User: What is the target, and where does the binder sit?

Model: It is a STAS/SEC14 domain-containing protein from Flavobacteriaceae, possibly just one domain of it. The site combines helical surface with neighbouring loops. Every structure and outcome here is computed, with no binding measurements behind it.

User: The target sequence is: MEEILRTIELEFTTLEFHENFVISRVREGVIISKKQVHDLVEVCSDIYKGKKFVYISKRVNNYNVDPTIYLNIKHVKNLAGIAIVSTKASSINMANFEQVFSKVPFSVFMEMEDALEWVKDILAK

The starting binder, a 64-residue minibinder, is: MSKDLKKLAELIKSAKNNPEKIKEVEKLAHQVFIESQEKGIKGEEIFSPEDIDELQYLKKKYFN

The two are predicted to dock like this:
């Protein structure tokens, strides 16, 4: 388990950085909009410095995402994809709506192991 | 499907290579998000599986 490079705490989430992916655990009751995305992009750019990576959201808490943030996410050139991991029906329901607006590869999984396999597939291209 | 979701579906069908329609999609998507925030924060399901399936189909066909 030598993949963990760094853990960073933001006000709204905990980020666990690995070599080619970052796991985000957003806090209860948060609303993710352009401000939060700006903070995420800034931190991820500092860590990965142009290296391709996948963003994994492990949705263990109830929170909302403004789906319009995904319309401009393609400007993050080294973001190869977004994975959502959740077993909660409400989180999956919201993630599937968010997927409608994503301009980068976006997939929803119930198991982290499936998401990690997808990361390998996305990055092998 | 709610009135706003039906309108969103129609906009998505016409958005391909149309910057004006993409802006209309963005505006309506944000409005739907604002209207649904309380349910989302409470962990309640907002959209029926049927509505999600239709929107994802339309996205794949017209809005990718």

What does the candidate E26D/F63M do?

Model: Binder Glu26 rests against target Thr68 and Leu71, while binder Phe63 meets target Leu71 and Lys103. The pair is predicted to be strongly deleterious. Asp26 keeps only Leu71, and Met63 just grazes Lys103. Lost reach and lost aromatic surface may both matter.

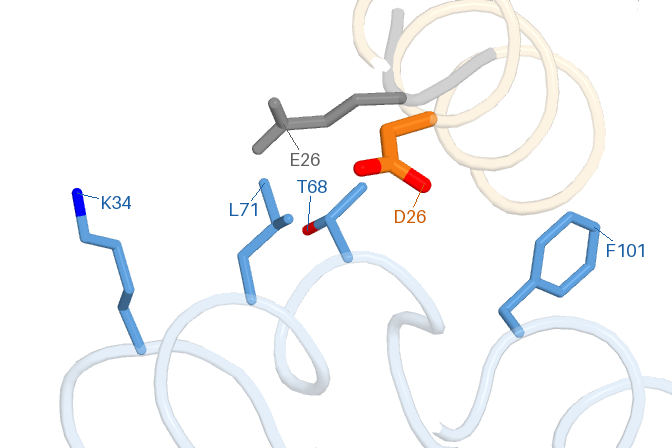
E26D near target Thr68 and Leu71, with the old side chain gray, the new one orange and target residues blue. Dashes in these pictures mark polar contacts in a single prediction; the discussion ignores those that don't recur across predictions.

User: What about Q37L?

Model: Gln37, in the binder's second helix, only brushes target Ile31 and Asn64. This substitution is predicted to be beneficial and enters the parent sequence. Leu37 packs against both, and its backbone hydrogen-bonds to Asn64. A nonpolar side chain probably suits Ile31 better than an amide.

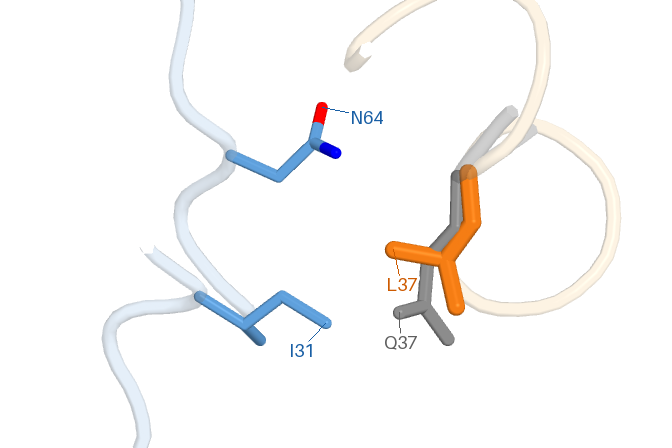
Q37L with target Ile31 and Asn64.

User: And A29V?

Model: Binder Ala29 lies against target Phe101. Valine is predicted to be highly deleterious. It adds contacts with target Pro67 and Thr68, but binder Val25 loses Phe101, suggesting that the extra bulk wedges the helix away.

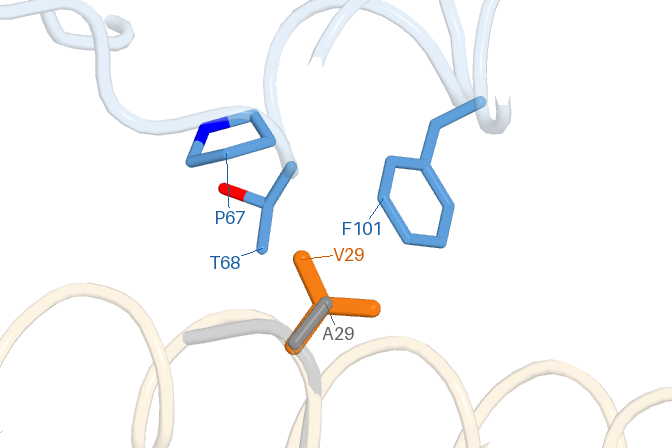
A29V with target Pro67, Thr68 and Phe101.

User: How does H30M/G40A fare?

Model: Binder His30 hydrogen-bonds to target Asp66, and binder Gly40 skims the target loop around Asn62. The predicted effect is strongly deleterious, with no reliable binding pose. Methionine cannot replace that hydrogen bond, and alanine may strain the end of the helix; either could be responsible.

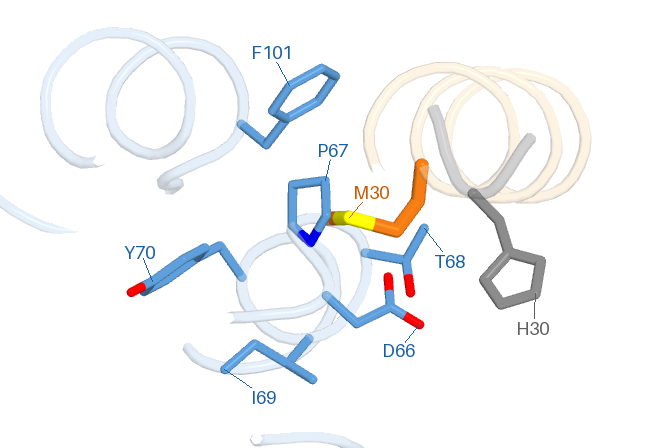
H30M, overlaid on the earlier design's pose, near target Asp66 and Pro67.

User: What happens with L8N?

Model: Leu8, in the binder's first helix, contacts target Phe97 and Phe101. Asparagine is predicted to be severely deleterious. The binder's placement becomes uncertain, probably because a polar amide covers these aromatic rings poorly.

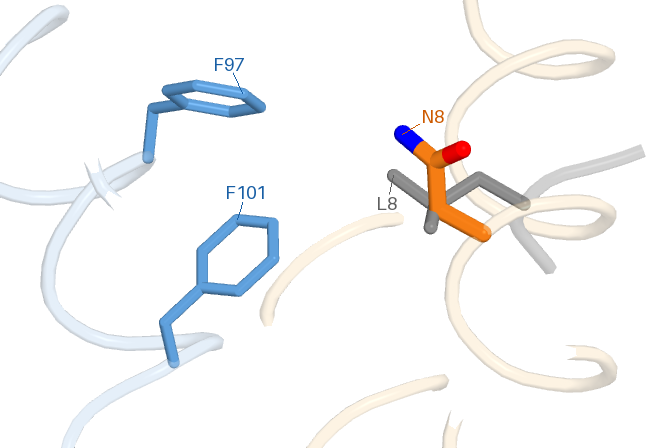
L8N with target Phe97 and Phe101.

User: And L8Y/F33N?

Model: Besides Leu8, this replaces binder Phe33, which spans target Ile31 and Asn64 through Pro67. Together they are predicted to be strongly deleterious, leaving no dependable pose. Both substitutions put polar groups into nonpolar packing, though their effects cannot be separated.

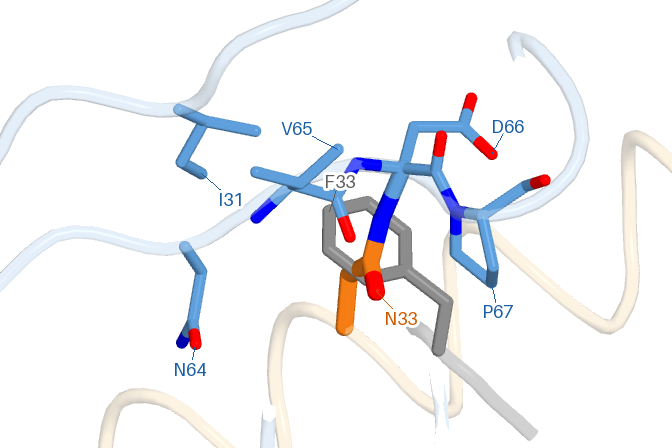
F33N with target Ile31 and Asn64 through Pro67.

User: What does Q56N do?

Model: Gln56, in the binder's third helix, hydrogen-bonds to target Gln99 and the backbone of Asn96. Shortening it is predicted to be highly deleterious. Asn56 hardly reaches either partner, so the amide apparently needs glutamine's extra carbon.

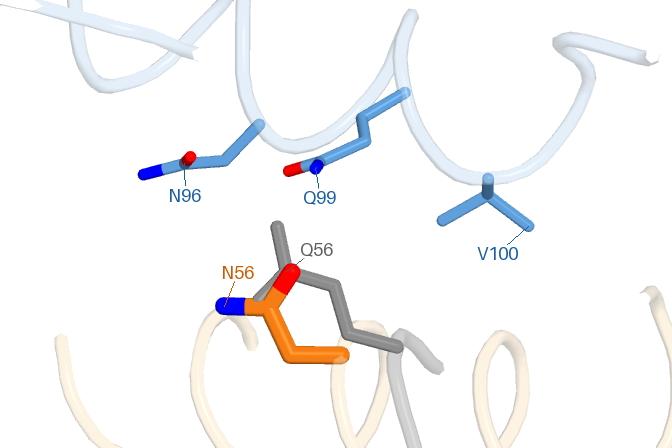
Q56N with target Asn96 and Gln99.

User: How about I46V?

Model: Binder loop residue Ile46 touches target Met94 and makes a backbone hydrogen bond to Asn93. Valine is predicted to be beneficial, so the parent sequence now carries Q37L/I46V. Both contacts persist, and binder Glu45 regains a contact with target Ala89. These small differences do not clearly explain the gain.

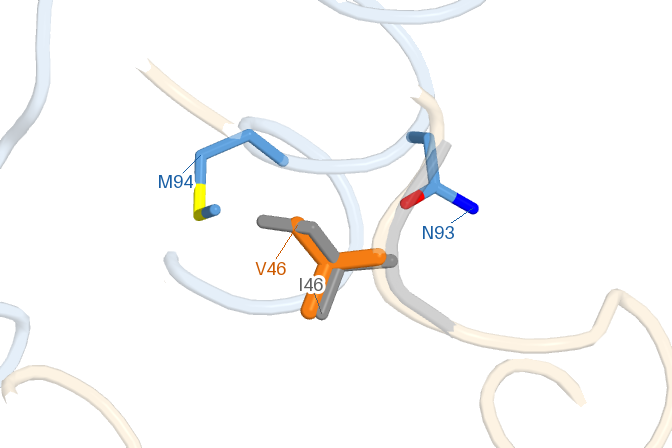
I46V with target Asn93 and Met94.

User: And L55V?

Model: Binder Leu55 sits against target Phe97 and Val100. A strongly deleterious effect is predicted, and no pose is trustworthy. Valine is shorter and less comfortable in a helix, which could loosen this hydrophobic patch.

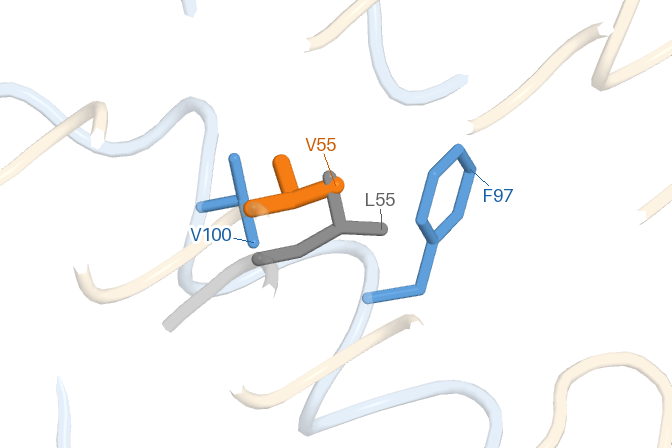
L55V with target Phe97 and Val100.

User: What about K59F?

Model: Binder Lys59 lies along target Val100 and hydrogen-bonds to the backbones of Gln99 and Ser102. This candidate is predicted to be severely deleterious. Phe59 contacts target Leu71, Val100 and Phe101 but forms neither bond, while binder Leu8 and Val25 lose their aromatic partners. The ring seems to displace useful packing.

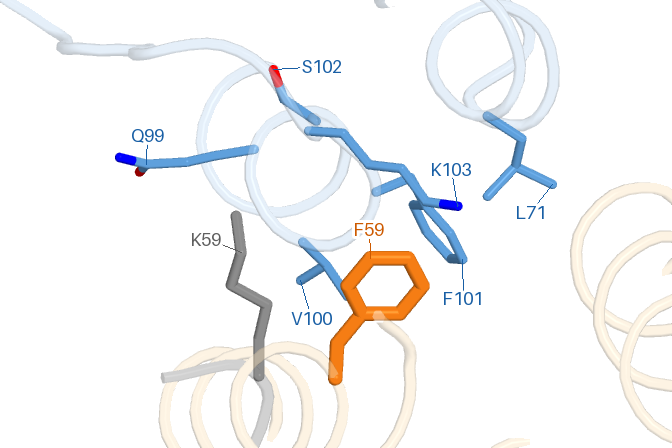
K59F with target Leu71 and Gln99 through Lys103.

User: How does F47Y/F63Y do?

Model: Binder Phe47 contacts target Asn93, Met94 and Phe97, and binder Phe63 meets Leu71 and Lys103. Adding both hydroxyls is predicted to be strongly deleterious. No convincing pose emerges; either hydroxyl might be crowded or buried without a partner.

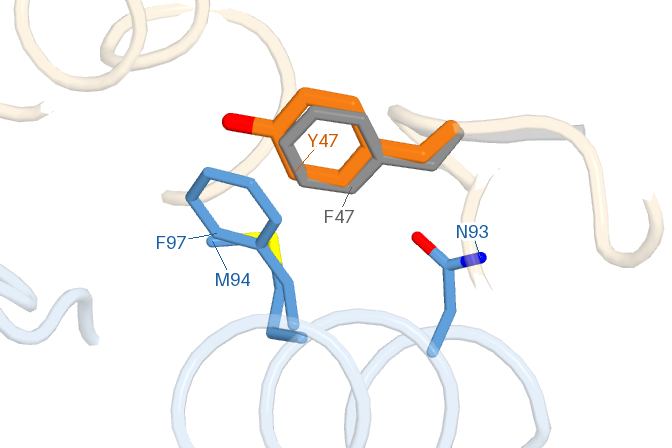
F47Y with target Asn93, Met94 and Phe97.

User: And K59Y?

Model: This again replaces the lysine that bonds to the backbone around target Val100. Tyrosine is predicted to be highly deleterious, with the pose unresolved. As with phenylalanine, a rigid ring probably cannot mimic a flexible, amine-tipped chain.

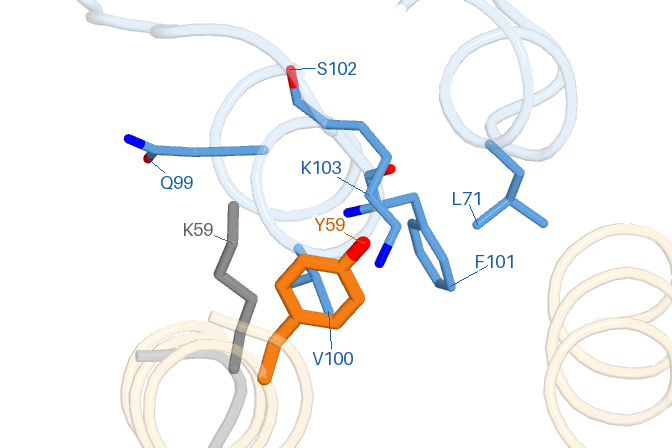
K59Y, overlaid on the earlier design's pose, near target Gln99 through Lys103.

User: What does I52L do?

Model: Binder Ile52 touches target Asn96 and Phe97. The swap is predicted to be neutral, and the parent sequence keeps isoleucine. Leu52 retains both contacts and adds target Asn93, suggesting some tolerance of shape here.

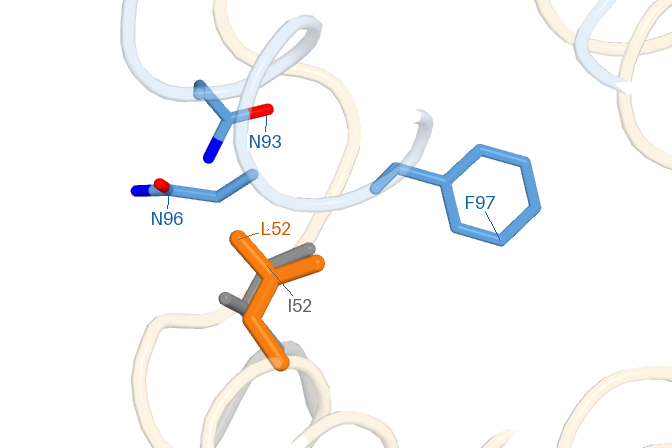
I52L with target Asn93, Asn96 and Phe97.

User: How about A29G/E45N?

Model: Binder Ala29 contacts target Phe101, and binder Glu45 rests on Ala89, Ser90 and Asn93. The combination is predicted to be beneficial, and both join the parent sequence. Asn45 hydrogen-bonds to the backbone of Ser90, while Gly29 makes only faint contact. Binder Val25 gains target Leu71, Phe33 gains Met94, and the Gly40 backbone bonds to Asn62, although Lys59 loses its Gln99 bond. Glycine may let the helix settle closer, but neither substitution can be credited alone.

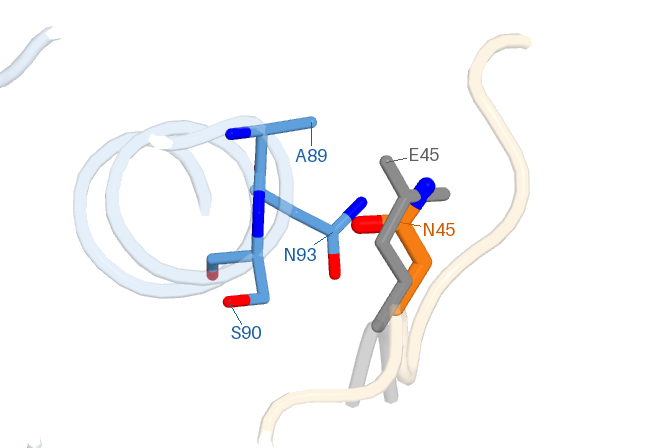
E45N with target Ala89, Ser90 and Asn93.

User: And L5A/F63Y?

Model: Binder Leu5 grazes target Phe97, and binder Phe63 contacts Leu71 and Lys103. This pair is predicted to be strongly deleterious. Ala5 has no consistent target contact, Tyr63 loses Leu71, and binder Leu8 leaves both phenylalanines. The first helix may shift, though either change could be the cause.

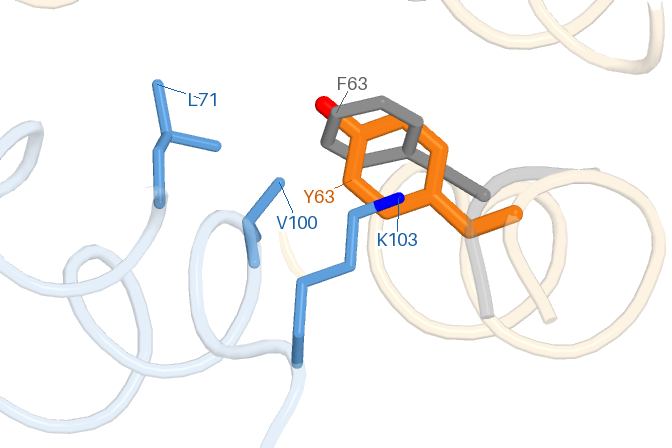
F63Y with target Leu71, Val100 and Lys103.

User: What happens with V25W?

Model: Binder Val25 fits against target Leu71 and Phe101. Tryptophan is predicted to be severely deleterious. It trades Leu71 for target Val100, and binder Glu26 loses a salt bridge to target Lys34. The large ring probably pushes the second helix out of position.

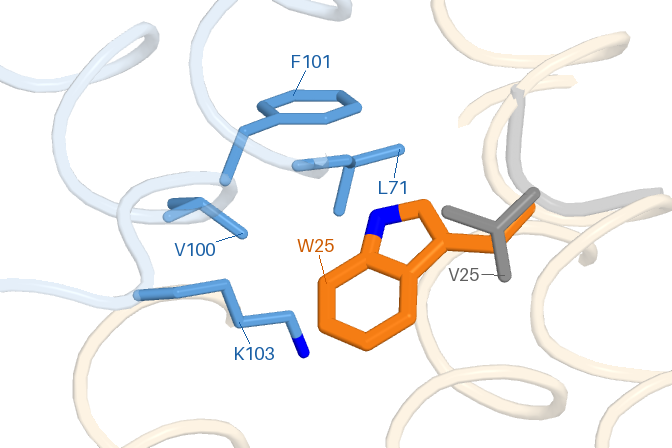
V25W with target Leu71, Val100 and Phe101.

User: And K59H?

Model: Binder Lys59 now contacts target Val100 and bonds to the Ser102 backbone. Histidine is predicted to be deleterious, though less so than the larger rings. It keeps these contacts and restores the Gln99 bond, but binder Gly40 and Ile41 lose backbone bonds to target Asn62. Its hydrogen bonding may soften the cost of a ring; the distant losses lack a clear explanation.

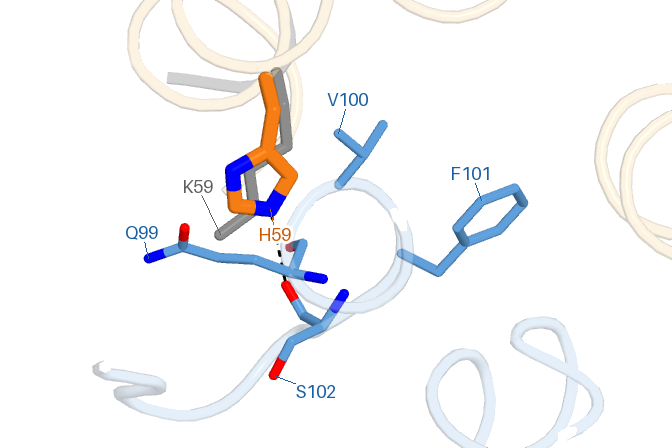
K59H with target Gln99, Val100 and Ser102.

User: Which design comes out best?

Model: The one carrying A29G/Q37L/E45N/I46V is predicted to be far better than the start, with a confidently modelled interface.

Its sequence is: MSKDLKKLAELIKSAKNNPEKIKEVEKLGHQVFIESLEKGIKGENVFSPEDIDELQYLKKKYFN

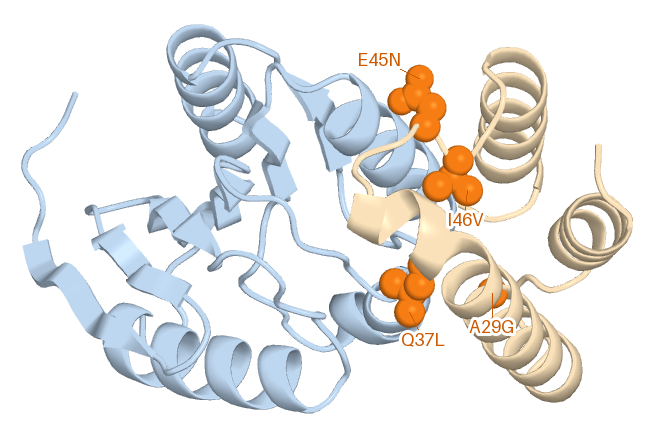
The final complex, with the target pale blue, the binder pale orange and side chains that differ from the start as orange spheres.

User: So what does this target want from a binder?

Model: The predictions favor snug hydrophobic cover of target Phe97, Val100, Phe101 and Leu71, supplied by binder Leu8, Val25, Val32, Phe47, Leu55, Phe63 and either isoleucine or leucine at 52. Binder Phe33 and Leu37 extend that cover to target Ile31 and the Asn64 loop.

Around this core, they favor polar side chains with enough reach: binder Gln56 and Lys59 for the backbone of target Asn96 and Ser102. Binder His30 and Glu26 pair with target Asp66 and Lys34, though neither is changed alone. The binder loop, with Asn45 and Val46, hydrogen-bonds to target Ser90 and Asn93.

They disfavor added bulk at binder positions 25 and 29, a polar residue at 8, shorter side chains at 55 and 56, and rings at 59. A new local contact is a poor trade when it costs packing or hydrogen bonds elsewhere.